A tyrosine on one of the target's helices lies in the middle of this site, with binder side chains gathered around it. The target is a DUF1572 domain-containing protein from Bacillales, possibly just one domain of it, and the binder is a 76-residue minibinder.

Target sequence: MNQLEKEYLSIVTQQFRHFKERAEKAFKQLSEEELHWKPSEESNNIAIIIKHISGNMHSRWVDFLTADGEKPYRNRDSEFVDDMEPQEQLMKIWEDGWKLLFHTLENFQPEDLHKTVTLRQQPLSVLQAIQTEVAHISYHLGQILYIGKQLKDKDWMILSIPKNGSEAYNESVSKKSNE

Starting binder: GESIEEALTRKFLEALENAPEDEKIRVVNQFAIAMALARAEQGDDDDDDFAGMTAREIQDNMALVMDEDFDFDDDN

Modelled complex:
Amino acid sequence: MNQLEKEYLSIVTQQFRHFKERAEKAFKQLSEEELHWKPSEESNNIAIIIKHISGNMHSRWVDFLTADGEKPYRNRDSEFVDDMEPQEQLMKIWEDGWKLLFHTLENFQPEDLHKTVTLRQQPLSVLQAIQTEVAHISYHLGQILYIGKQLKDKDWMILSIPKNGSEAYNESVSKKSNE
Amino acid sequence: GESIEEALTRKFLEALENAPEDEKIRVVNQFAIAMALARAEQGDDDDDDFAGMTAREIQDNMALVMDEDFDFDDDN
């Protein structure tokens, strides 16, 4: 009887829904320009993080039980280039990744949690793969929330500082907050 | 033991079973943190999930989400 595995799947699915909702509350409060704002020239912005999360999800969860978690067709480098995608396109990219993840979780049988899959040809259990995704998404959600709060705290500063100057200032503040 | 992965899975599920209902999310989150830290320590540059990240960066960013009321102000 796989009662504990069923309970885990319910709990972790709720956690993923909560993560998605928290990020979306931030997105609703941000303009299209703010989704593309970078804390510094070398930093990722929210648009990049959206593409990276979705790219990760598609790599891990397509054909999850039968194919390696690093798909050969993944263009990871393109995830980290901000192509100034419109907000509507970014939200579709975001939703497509989550649809895949939730569809995969909903189709798991409890006993699947103990099966072995591979990531870059290294073995891990299905449960471990799910937990790695929890960690990955929560890490990047933290980045999204932090950038979003920084932008809202600087609304008056954006109006009083030239756009190029505010990017330099924002980088300094962001690094200080990540102690 | 058998497999390190299998042992970790069993140990986690036992912790989840024994946790009070209102603590089970925390157990899930703590295991995720432990997995992230272990993978970052093992791989220098191969794991695109955590490549190049320090233990401090992983803990700090995940803690913003998991243990704090660090929300983007909204009317929940």

Every structure and binding outcome here comes from computation, not experiment.

At the start, binder helices 1 and 2 cover a largely nonpolar patch around target L4, Y8, I11 and L127. An acidic binder loop faces target R60, R74 and R76. Helix 3 meets the central tyrosine, target Y139, and the binder's tail extends to target A26 and K152. A script picks the swaps, always in the binder, and each design is compared with the best so far, called the incumbent.

Variant E17V+R39E has a predicted affinity about level with the incumbent's. Valine touches target L4 from helix 1, as the glutamate did. On helix 2, the arginine rested against target T132, which its replacement only grazes. Removing one charge and reversing another has little net effect, suggesting that neither is essential. The starting design stays.

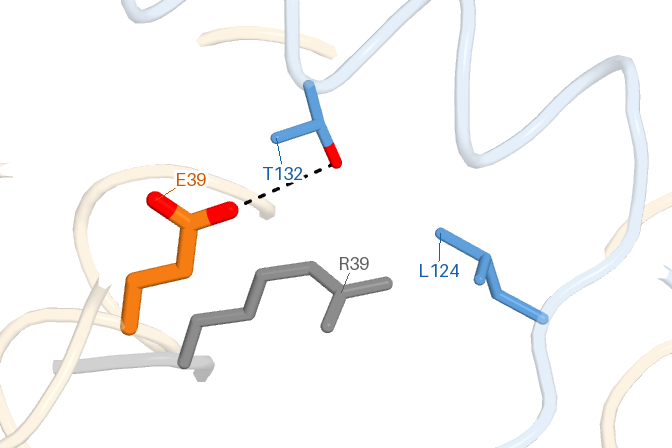
R39E near target L124 and T132, with the old side chain gray, the new one orange and target residues blue. Here and below, any dashes link polar atoms that lie close in one sampled model; only those that persist from model to model count as bonds in the text.

Binding-wise, D46L+F50Y is predicted to be improved. In the acidic loop, leucine keeps the backbone hydrogen bond to target R120 and adds a nonpolar contact with target L119. The ring at 50 leaves target A135 and H136 for Y139, while binder D49 gains a salt bridge to target R76. The loop may simply sit better, though neither swap can take sole credit. This becomes the incumbent.

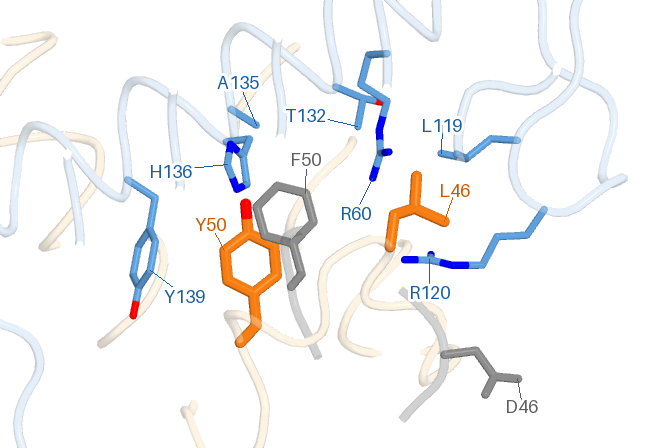
F50Y and D46L among target L119, R120, A135, H136 and Y139.

As a pair, A32P+D47N is expected to bind far less tightly than the incumbent. Binder D47 now occupies a basic cluster, forming salt bridges with target R60, R74, R76 and R120. Neutral asparagine hydrogen-bonds to target N56 and R60 but cannot replace those bridges. Proline loses the backbone hydrogen bond from binder A32 to target Q131 and probably strains helix 2. Either could be costly, and both are dropped.

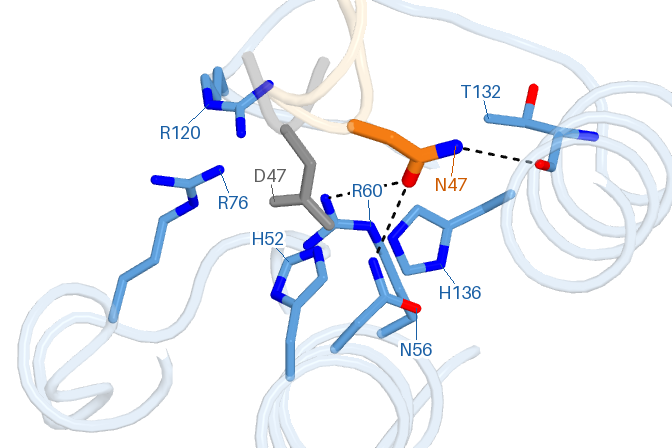
D47N with target N56, R60, R76 and R120.

Variant K24R+D49E shows lower predicted affinity. Arginine on helix 2 reproduces the lysine's contacts with target E7 and I11, including the salt bridge. The loop changes more: D49 hydrogen-bonded to target H52, H136 and H140 and paired with R76, whereas glutamate holds only H140. Its extra methylene may spoil a close polar fit. The incumbent stands.

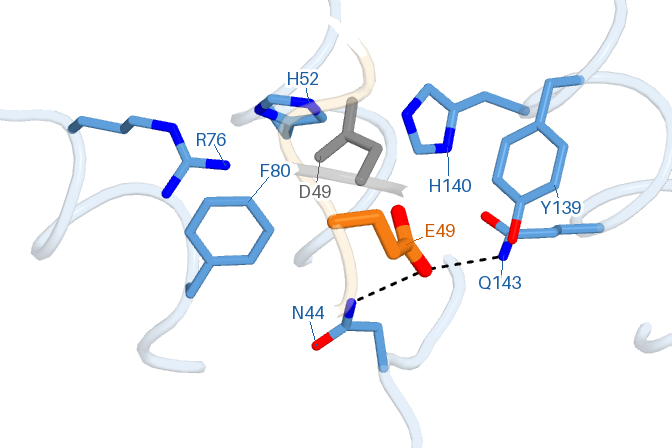
D49E near target H52, R76 and H140.

For L16R+M35K, modelled binding is severely impaired. Binder L16 lay against target L4 and Y8, and M35 against target Q128. The variant cannot be placed reliably, so its new contacts are unknown. Putting positive charges where both helices offered greasy side chains is a plausible cause, since burying a charge without a partner is expensive. Neither swap is kept.

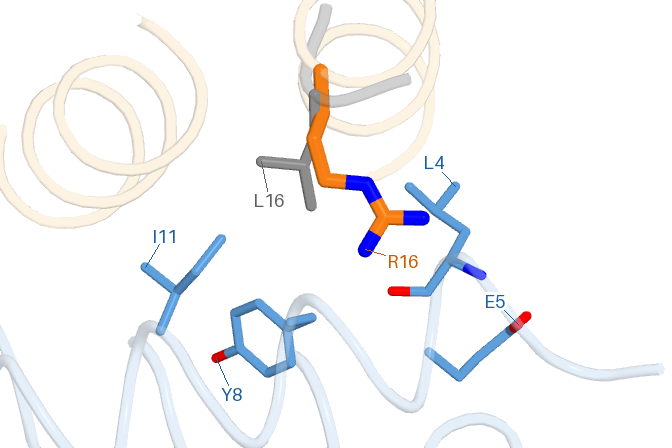
L16R, with the variant laid onto the earlier design's pose, beside target L4, E5, Y8 and I11.

V28M+A32M may well bind less tightly, by prediction. On helix 2, M28 keeps target Y8 and I11 and reaches V12. M32 reaches target F19 but gives up A135 and the backbone hydrogen bond to Q131. Binder M35 also loses target Q128, which suggests that the longer side chains prop the helix away from the surface. The design is set aside.

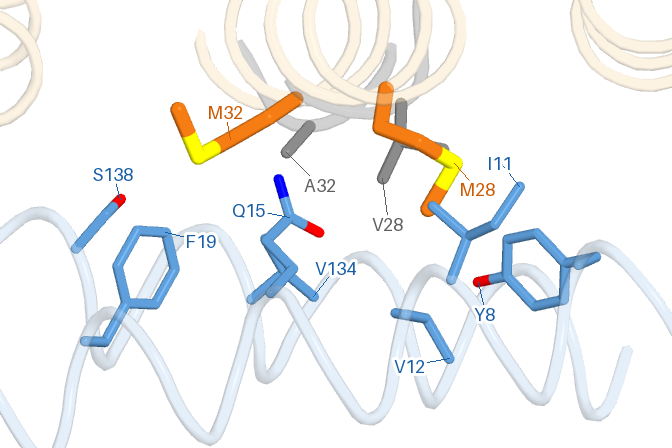
V28M and A32M against target Y8, I11, V12, F19 and V134.

With L46W+L64M, computed affinity roughly matches the incumbent's. The loop tryptophan keeps target L119 and R120, spreads onto L124 and T132, and adds a backbone hydrogen bond to R60. On helix 3, methionine extends from target G142 to L145 and Y146 but loses a backbone hydrogen bond to R22. More contact brings no clear benefit, and both leucines stay.

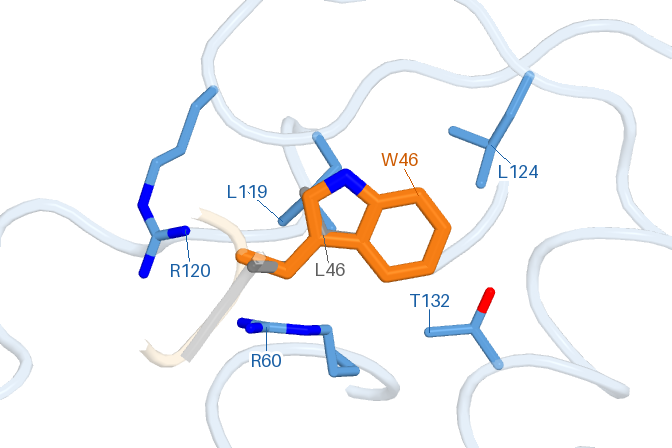
L46W among target R60, L119, R120, L124 and T132.

In binding terms, F12A+E17A is predicted to be impaired. Binder F12 spanned target Y8 and L127 from helix 1, and alanine makes no lasting contact there. A17 still touches target L4. The space vacated by the aromatic ring is the likelier problem, although binder D49 also loses target H140. The incumbent is retained.

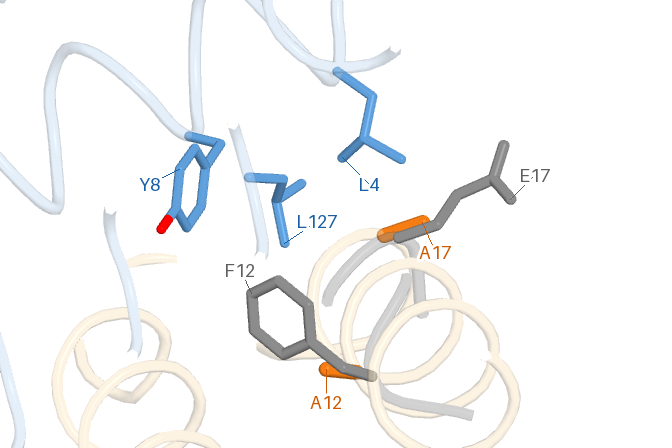
F12A and E17A facing target L4, Y8 and L127.

Together, L13W+M62I are expected to bind more tightly. The leucine on helix 1 touched target L4 and L127; tryptophan keeps these and also covers target E5, Y8, L113 and H114. On helix 3, isoleucine retains target A135 but loses the methionine's S138 and Y139 contacts. A broad indole filling spare room is the natural explanation, though it is not tested alone. Both swaps carry forward.

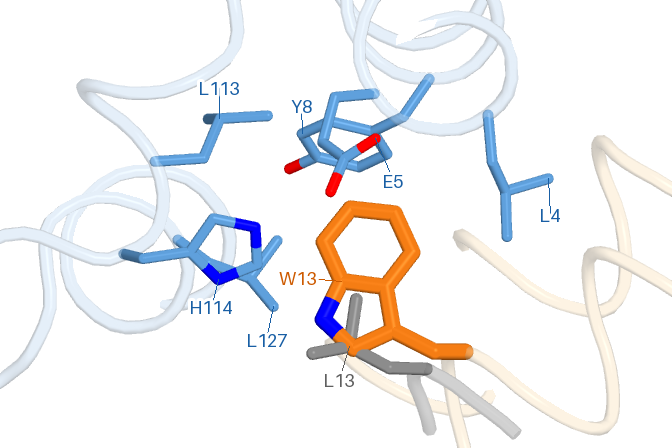
L13W among target L4, E5, Y8, L113, H114 and L127.

Variant D44L+D69I raises predicted affinity. Neither loop aspartate had a persistent target contact. L44 only brushes target Q122, and I69 still has no regular partner. Elsewhere, binder I62 gains a backbone hydrogen bond to target S138, while binder L46 loses its bond to target R120. The contacts do not explain the gain, though shedding unpaired charge might contribute. This is the new incumbent.

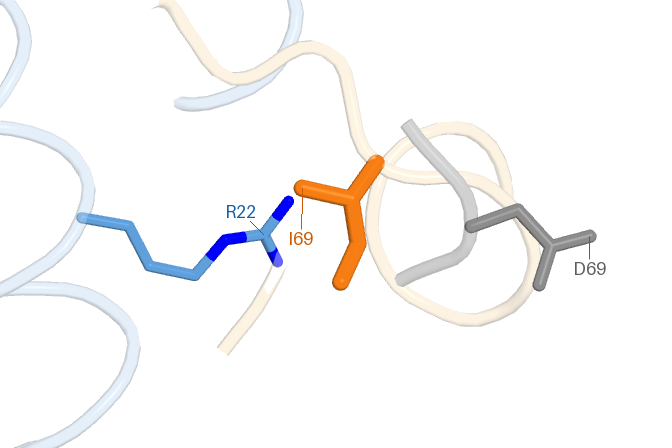
D69I near target R22, with the old binder laid onto the new pose.

Binding-wise, I25L+Q42E is essentially unchanged in the prediction. Both positions are on helix 2. Leucine meets target Q15 as the similarly sized isoleucine did, and neither glutamine nor glutamate at 42 holds on to the target. The incumbent keeps its place.

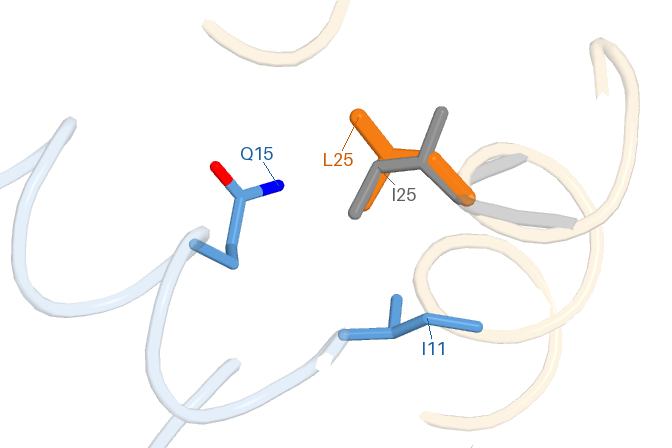
I25L beside target I11 and Q15.

L16F+D49E may well have weaker modelled binding. Phenylalanine adds target E7 and I11 to the leucine's L4 and Y8, but binder V28 loses I11, perhaps displaced by the ring. E49 hydrogen-bonds to target N44 and Q143, abandoning the aspartate's links to H52, H136 and R76. The new polar partners may be a poor exchange. Neither swap is adopted.

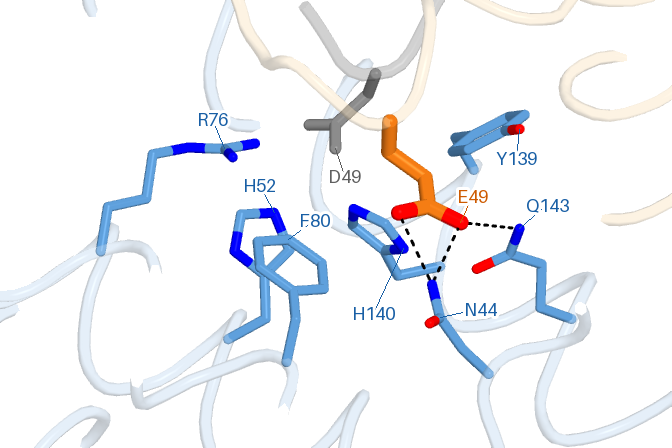
D49E among target N44, H52, R76, H140 and Q143.

For variant E5G+L16V, predicted affinity falls. Glycine preserves the backbone hydrogen bond to target Q128, but its flexibility may loosen helix 1. The shorter valine touches target L4 and no longer reaches Y8. Binder K24 also loses its salt bridge to target E7, consistent with a less snug fit over this patch. The incumbent stays.

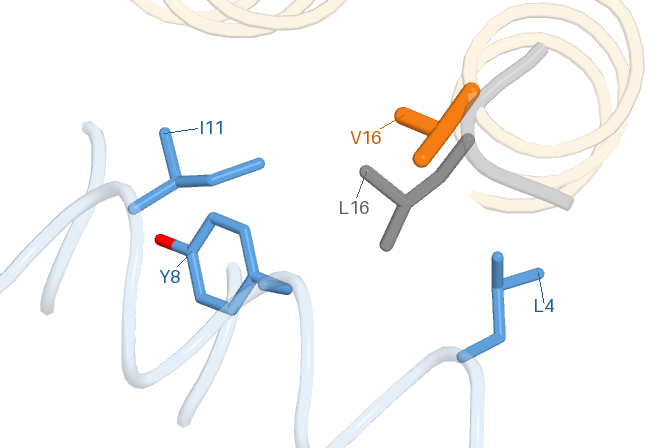
L16V with target L4, Y8 and I11.

Predicted binding is impaired for L16Y+F72N. Tyrosine keeps target L4 and Y8, adds E7 and I11, and hydrogen-bonds to E7 and the Y8 backbone. As with phenylalanine, binder V28 loses target I11. In the tail, F72 nestled among target A26, Q29, G148 and K152, and the small, polar asparagine lets go of them all. That lost anchor may outweigh the new bonds, and the pair is discarded.

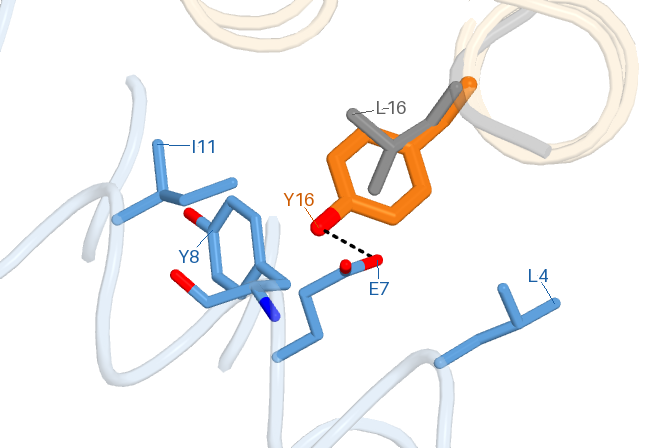
L16Y against target L4, E7, Y8 and I11.

E5V+D49E is expected to bind less tightly than the incumbent. Valine leans on target Q128 without the former backbone hydrogen bond. E49 keeps its bonds to target H52 and R76 this time, but loses the hydrogen bond to H136. Binder D47 also loses its bridge to target R74, so the longer acid may disturb its neighbor. Neither swap is kept.

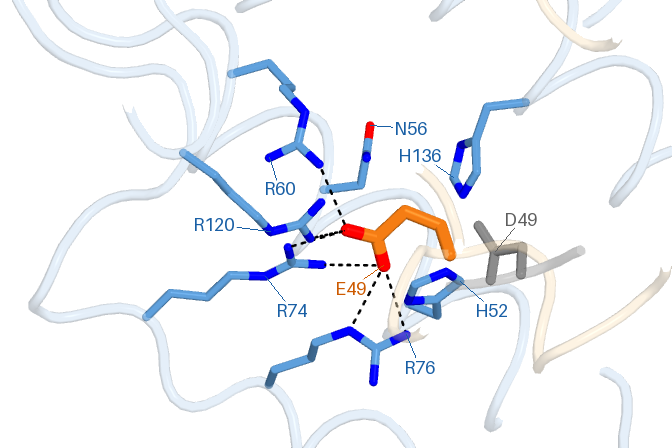
D49E near target H52, R74, R76 and H136.

Variant I25E+R39I lowers computed affinity. On helix 2, residue 25 moves from target Q15 to I11, placing an acid against a nonpolar side chain. I39 touches target T132, as the arginine did. The whole binder shifts, and helix 1 loses its hydrogen bonds to target Q128 and the contact between binder F12 and target L127. The misplaced charge may drive that movement. The incumbent holds.

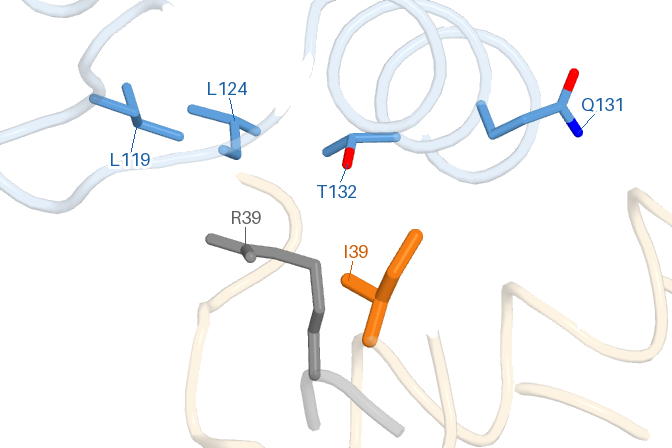
R39I with target L119, L124, Q131 and T132.

On predicted binding, F12L+L64M is impaired. L12 keeps target L127 and picks up Q131 but loses Y8, while binder F31 comes off both L127 and Q131. Methionine on helix 3 loses the leucine's contact with target G142 and finds no substitute. Since L64M appeared earlier in a neutral pair, suspicion leans toward the missing ring. Both are dropped.

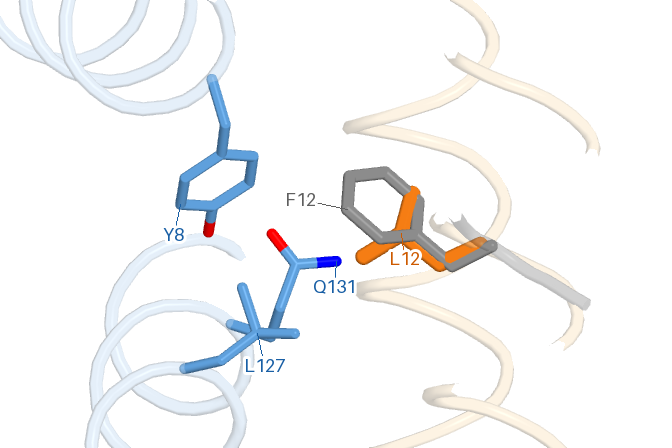
F12L near target Y8, L127 and Q131, with the old binder laid onto the new pose.

Taken together, N29A+D49E may well bind less tightly, according to the prediction. Alanine on helix 2 cannot make the asparagine's hydrogen bond to target Q15, and binder I25 loses Q15 too. E49 retains target H52 and R76 but again misses the H136 hydrogen bond, and binder D47 again loses target R74. Both polar regions seem to suffer, and the incumbent stays.

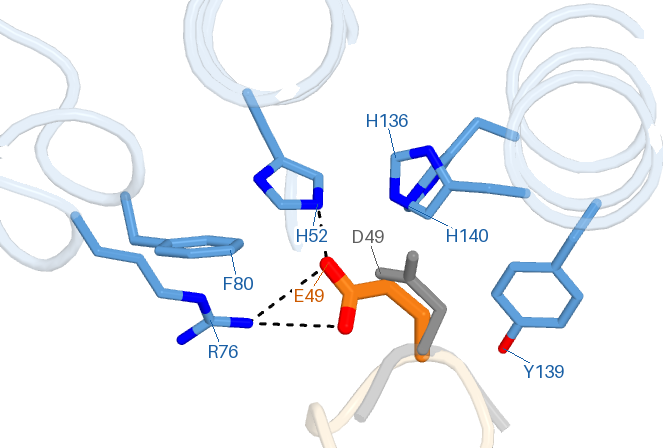
D49E among target H52, R76, H136, Y139 and H140.

The best design overall carries L13W+D44L+D46L+F50Y+M62I+D69I. It is predicted to bind far better than the start, with a confidently modelled interface.

Final binder: GESIEEALTRKFWEALENAPEDEKIRVVNQFAIAMALARAEQGLDLDDDYAGMTAREIQDNIALVMDEIFDFDDDN

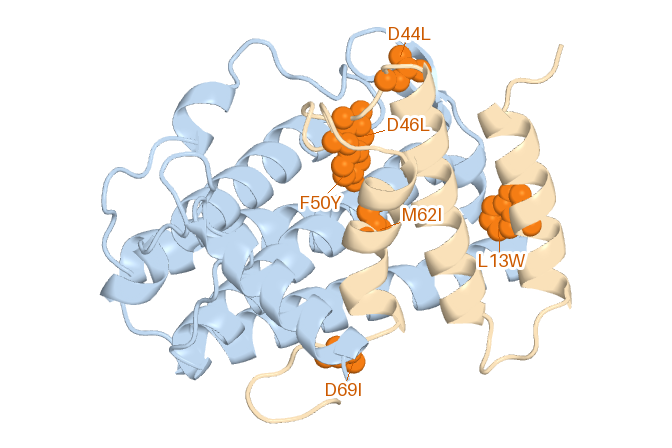
The whole final complex, with the target pale blue, the binder pale orange and side chains that differ from the start as orange spheres.

The predictions favor covering the target's L4, Y8, I11 and L127 patch with well-fitted nonpolar side chains: phenylalanine at binder position 12, tryptophan at 13, leucine at 16 and valine at 28. Alanine at 32 appears to let helix 2 sit close to target Q131, and N29 supplies a hydrogen bond to target Q15. In the loop, they favor aspartate at 47 for the target's arginine cluster and at 49 for target H52, H136 and R76, with leucines at 44 and 46 and Y50 against target Y139. Binder I62, L64 and V65 hold helix 3 along the target surface, I69 replaces an unpaired acid, and F72 provides an aromatic anchor in the tail.

Because the swaps come in pairs, these preferences remain inferences. The predictions argue against charges at binder positions 16, 25 and 35, proline or bulk at 32, smaller side chains at 12 and 72, and neutralizing D47. Every design that replaces L16 or lengthens D49 to glutamate has weaker predicted binding, even where new contacts appear.